The target is the carrier domain of polyketide synthase 2 from Metarhizium anisopliae. The site is a mostly helical surface with adjoining loops, mixing charged, polar and hydrophobic side chains.

Target sequence: DTTLNRVCAIIAEEVGISVQELSSSQDFQELGIDSLSSLTILSRVREELQLDLESDFFDTHPSFYALQKALCGSE

Starting nanobody (VHH) sequence: QVQLVESGGGLVQAGGSLRLSCVVSGSTLSNYYVGWYRQAPGKQRELVAAILPSGVTAYVDSVKGRFTISKDNAKKTVYLQMNSLKPEDTADYFCNLRLRRYPYDQVWGQGTQVTVSS

In silico complex, binder last:
């Protein structure tokens, strides 16, 4: 269970899609991520994973590739 | 037909508290995301707080620690407890219901005005 995998599971659950659909996305807005789902995802990530992502996280990371770089590409 | 009616708004001094209620008719509450939004004059409507069907709550940074969203599924009522109110909290407050996968299939109330005076 990597951080990326755990975050993706939360996103997929809150949006109501499969992890496969999420991982193939180049635009999270097309998946239906809006201010409500963003807020609920970030709250769950903070509470369940103790990971404090910025409130504008999905504005600055609007795709799976961007998410992957943010969560796997930094130390 | 689903209808939402907000109440509990009013005029309050800074530092004071208000409790908003949103009564839902025409449906059960249990399967909806419930959100409280607010709109100040000349500004866009913004999300304030949400409660998931599971009961998990979430808040925007500007109200964390001051506002609490809750629900009573049996009474079909959603609440927003607003403490330590500030003049910048002045707005029309709206409750909103939507299903998880259908963000465009939403229901809005008519709103209740909150005015916080200094």

All structures and binding outcomes here are computed, not measured. Numbering is sequential along each chain, and every edit is in the binder. Each candidate is built from and compared with the working design, the best one so far.

The first candidate carries V56F in CDR2. Val56 has no assignable contacts, because the starting design cannot be placed reliably on the target. This binder is predicted to bind far more strongly than the start. Phe56 lies against target Ser43, Arg44 and Glu47, where its ring probably covers more helical surface than valine can. V56F is kept.

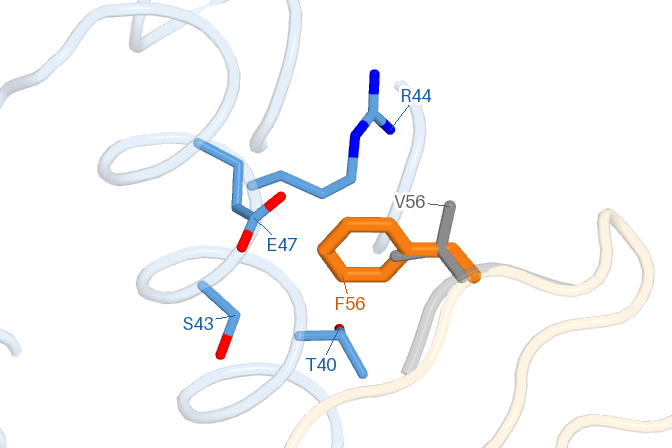
V56F beside target Ser43, Arg44 and Glu47, with the old side chain gray, the new one orange and target residues blue. The close-ups each come from a single predicted structure, whose polar contacts are dashed; the text follows the consensus of the predictions, so the two can differ.

A58V and R98V alter Ala58, which rests on target Leu39, and CDR3 Arg98, which forms a salt bridge with target Asp34 and contacts Leu36. Once both are introduced, the nanobody becomes a far weaker binder in the prediction. No dependable pose remains, possibly through crowding at 58, loss of the charge pair, or both.

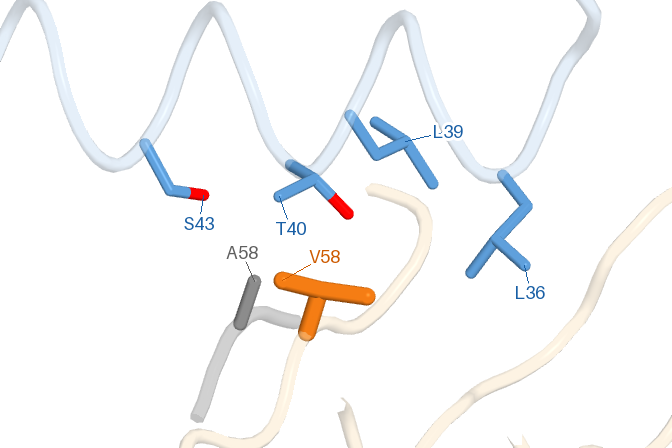
A58V near target Leu36, Leu39, Thr40 and Ser43.

Y102L replaces a CDR3 ring touching target Leu31 and Gly32. After this edit, predicted affinity is lower. Leu102 reaches only Gly32, and binder Tyr33 and Tyr104 lose hydrogen bonds, although binder Arg101 gains a salt bridge to target Glu14. The ring may help position CDR3.

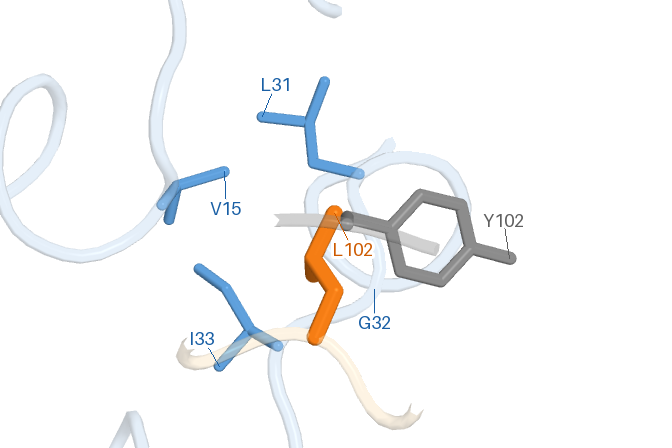
Y102L near target Leu31 and Gly32, with the old binder laid onto the new pose.

R98V is evaluated alone, replacing the arginine that meets target Asp34 and Leu36. This binder is predicted to bind more weakly than the working design. Val98 only grazes Leu36 and cannot pair with Asp34, while binder Arg100 and Tyr102 also lose contacts. The salt bridge probably anchors the loop, and the larger drop earlier suggests that A58V adds harm of its own.

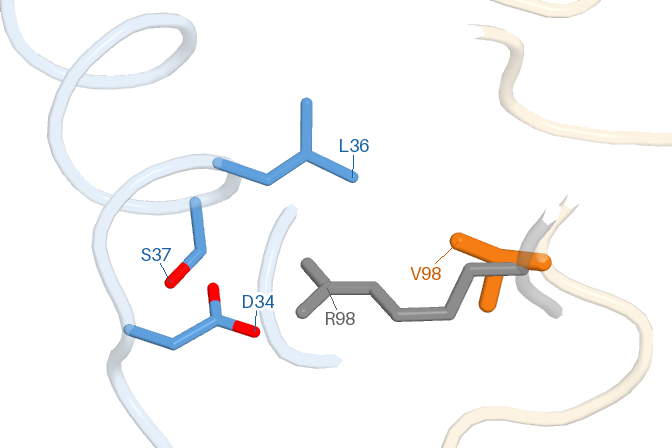
R98V beside target Asp34, Leu36 and Ser37.

L52K and R101M change Leu52, which sits against target Thr40, and Arg101, which hydrogen-bonds to the backbone of target Gly16. With both introduced, the nanobody is expected to be a much weaker binder. Its placement becomes uncertain. Burying a lysine charge could be costly, but the edits cannot be separated.

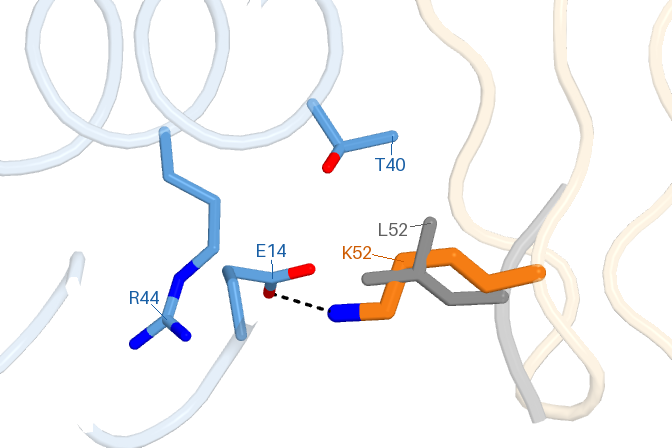
L52K near target Glu14, Thr40 and Arg44.

L52Y replaces the same leucine beside target Thr40. After this edit, computed affinity is far lower. The candidate finds no reliable pose, suggesting too little room for a rigid ring.

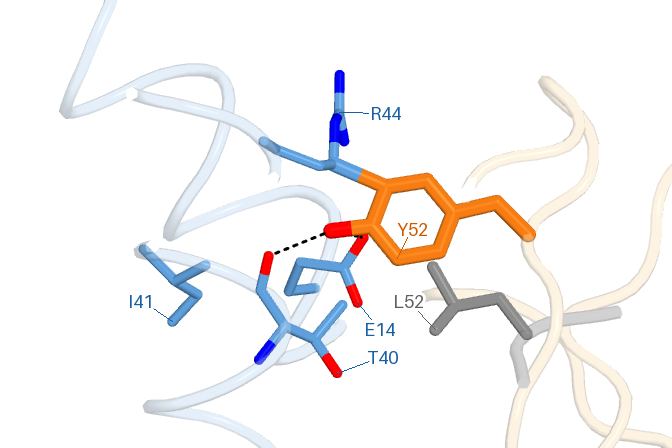
L52Y near target Glu14, Thr40, Ile41 and Arg44.

R101V and Y104S are evaluated together. Arg101 hydrogen-bonds to the target backbone at Gly16, and Tyr104 does so at Gly32, which it also leans against. Modelled binding is weaker than for the working design. Val101 just brushes target Val15 and Ser104 makes no lasting contact, so the loss of either backbone bond may contribute.

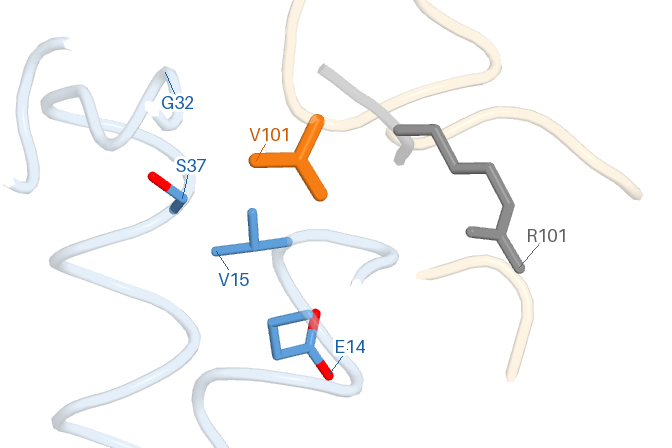
R101V near target Glu14 and Val15, with the old binder laid onto the new pose.

The working design still carries only V56F. G35A and L52S change CDR1 Gly35, which scarcely reaches target Leu36, and Leu52, against target Thr40. Once they are introduced, the nanobody becomes a tighter binder in the prediction. Ala35 packs against Leu36, while Ser52 keeps Thr40 and hydrogen-bonds to target Glu14. Binder Tyr33 shifts its hydrogen bond to the Glu14 backbone and settles onto target Ser37 and Thr40, though binder Tyr102 loses its packing. The added methyl, the small polar side chain or both may improve the fit. Both edits are kept.

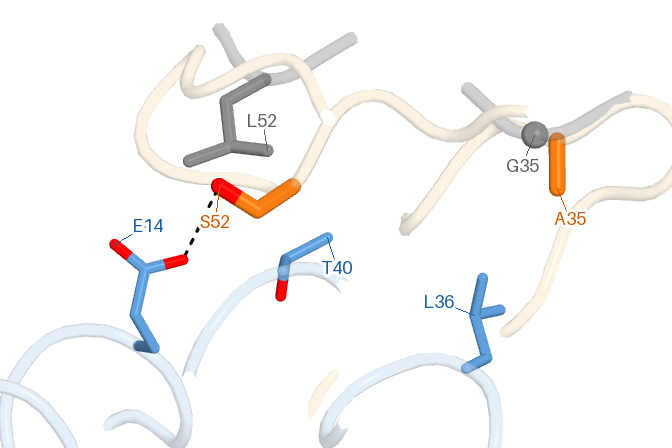
L52S and G35A beside target Glu14, Leu36 and Thr40.

R100K exchanges an arginine lying along target Val15 and Gly16. After this edit, predicted affinity is about the same. Lys100 keeps those contacts and adds target Glu14 and a hydrogen bond to the Glu13 backbone. Losses at binder Ala35, Val60 and Arg98 may offset the gain, and the edit is not kept.

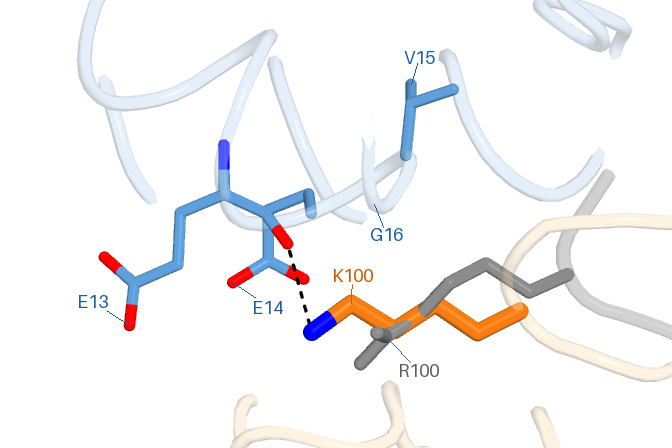
R100K beside target Glu13, Glu14, Val15 and Gly16.

The next candidate, S52Y, replaces the serine that bonds to target Glu14 and touches Thr40. It is predicted to bind far more weakly than the working design. Tyrosine here again leaves no trustworthy pose, consistent with a confined space.

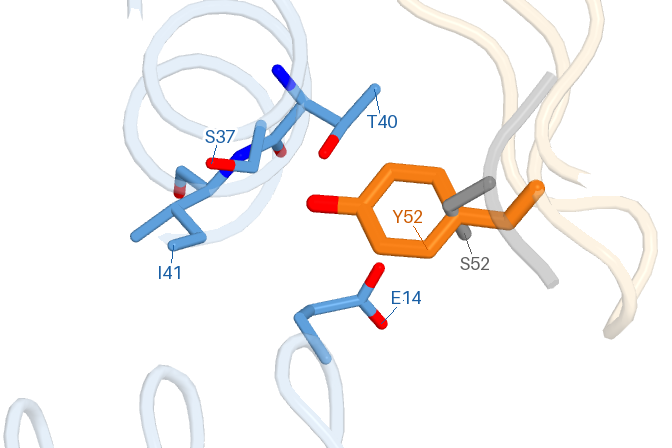
S52Y near target Glu14 and Thr40, with the variant laid onto the earlier design's pose.

A50Q and F56D alter Ala50, in faint contact with target Leu36 and Thr40, and Phe56, on target Ser43, Arg44 and Glu47. With both in place, the nanobody is modelled as a far weaker binder. No contacts can be assigned. Aspartate gives up the ring and may repel Glu47, while glutamine may crowd the helix.

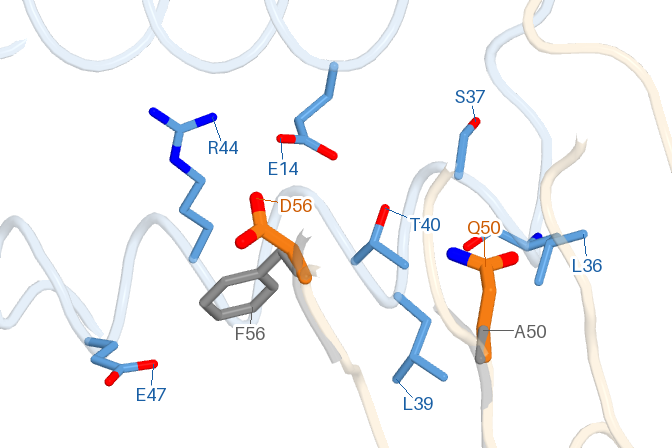
F56D and A50Q near target Leu36, Thr40, Arg44 and Glu47, with the variant laid onto the earlier design's pose.

Y59K and R98Y change Tyr59, which skims target Leu39 and Ser43, and Arg98, which engages target Asp34, Leu36 and the Gly32 backbone. After these edits, expected affinity is lower. Lys59 has no stable partner, and Tyr98 holds only a hydrogen bond to Asp34. Some contacts form elsewhere, but binder Leu47 leaves target Leu36 and Leu39. The missing salt bridge is a plausible cause, as with R98V, though Y59K may contribute.

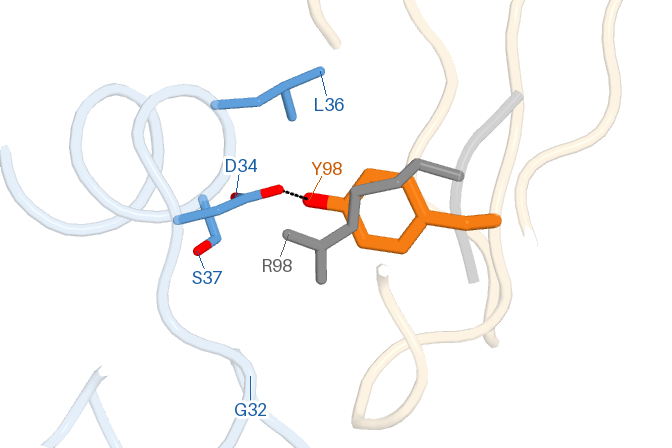
R98Y beside target Gly32, Asp34 and Leu36.

A35G and S52T are evaluated as a pair. Ala35 contacts target Leu36, and Ser52 meets target Glu14 and Thr40. This binder is computed to bind more weakly than the working design. Gly35 hardly reaches Leu36, and Thr52 keeps Thr40, but both it and binder Ser54 lack the hydrogen bonds to Glu14. Threonine's branch may disturb that arrangement, or the methyl at 35 may be missed.

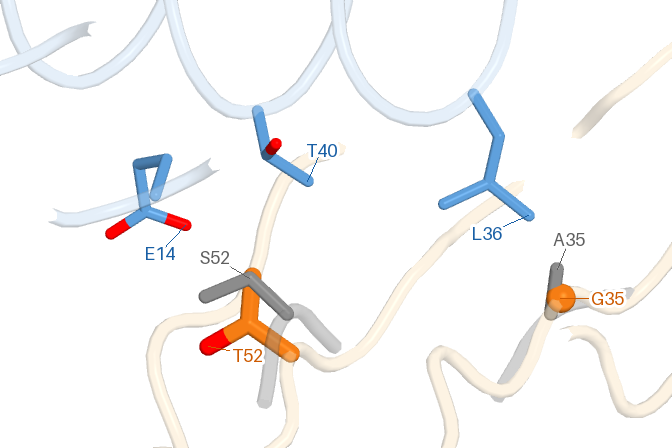
S52T and A35G beside target Glu14, Leu36 and Thr40.

A35M and F56H replace the alanine on target Leu36 and the phenylalanine on target Ser43, Arg44 and Glu47. Once they are introduced, the nanobody is predicted to be a much weaker binder. Its pose is unresolved. Methionine may be too long, or histidine too polar to stand in for phenylalanine.

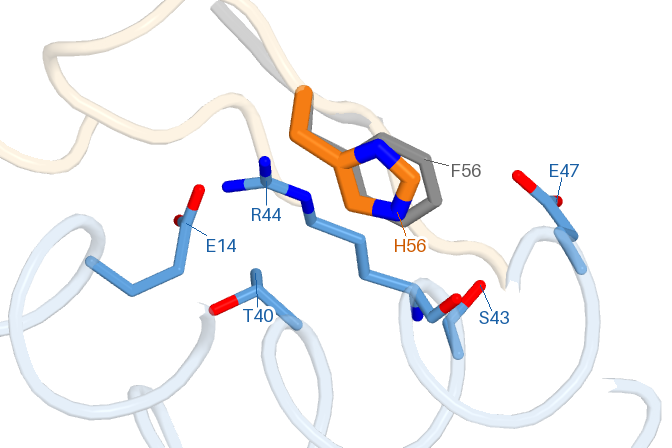
F56H near target Ser43, Arg44 and Glu47.

Y33F and Y59L alter Tyr33, which bonds to the target Glu14 backbone and covers Leu36, Ser37 and Thr40, and Tyr59, which grazes target Leu39 and Ser43. After these edits, modelled affinity is essentially unchanged. Phe33 retains Leu36 and Ser37, and Leu59 lightly touches Leu39. The Tyr33 hydroxyl appears dispensable in this pairing, and neither edit is kept.

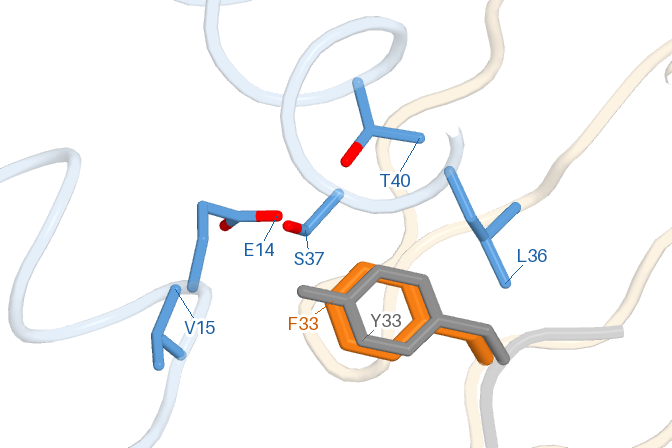
Y33F beside target Glu14, Leu36, Ser37 and Thr40.

T57P and R101T are evaluated together. Thr57 has no consistent contact, while Arg101 in this working design touches target Ile17 and forms a salt bridge with Glu21. This binder is predicted to bind more strongly. Pro57 brushes target Ser43, and Thr101 hydrogen-bonds to the backbone of target Val15. Binder Tyr102 regains target Leu31 and Gly32, and binder Arg100 adds target Glu14, although binder Ala35 and Pro103 lose packing. Proline may stiffen CDR2 and threonine may seat CDR3 closer, but neither is tested alone. Both edits are kept.

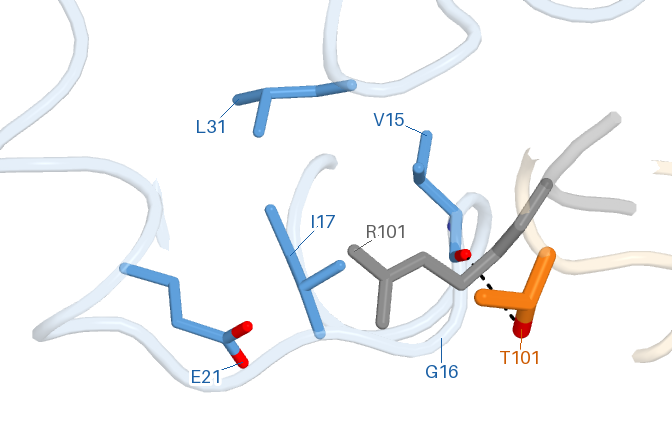
R101T near target Val15, Ile17 and Glu21.

The best design combines G35A, L52S, V56F, T57P and R101T. It has a confidently modelled interface and is predicted to bind far more strongly than the start.

Final sequence: QVQLVESGGGLVQAGGSLRLSCVVSGSTLSNYYVAWYRQAPGKQRELVAAISPSGFPAYVDSVKGRFTISKDNAKKTVYLQMNSLKPEDTADYFCNLRLRTYPYDQVWGQGTQVTVSS

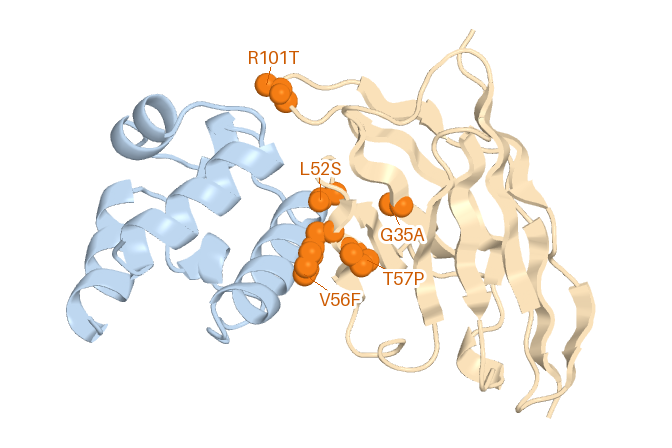
The final complex, with the target pale blue, the binder pale orange and side chains that differ from the start as orange spheres.

The predictions favor a binder that covers the target helix from Leu36 to Glu47. Phenylalanine at binder position 56, against target Ser43, Arg44 and Glu47, gives the clearest single gain. An aromatic ring at 33, framework Leu47 and a small Ala58 cover the patch around target Leu36, Leu39 and Thr40. Alanine at 35 is favored in combination with serine at 52, though its packing does not persist in the final design.

Around this core, the predictions favor polar partners for the target's acids: binder Ser52 and Ser54 for Glu14, and binder Arg98 and Tyr104 for Asp34. In CDR3, arginine or lysine at 100 and threonine at 101 suit the target backbone from Glu13 to Gly16, while Tyr102 covers target Glu30 to Gly32. The predictions disfavor tyrosine at 52, loss of the charge at 98 and leucine in place of the ring at 102. Larger residues at 35, 50 and 58 and polar ones at 56 also look unfavorable, although that evidence comes only from paired edits.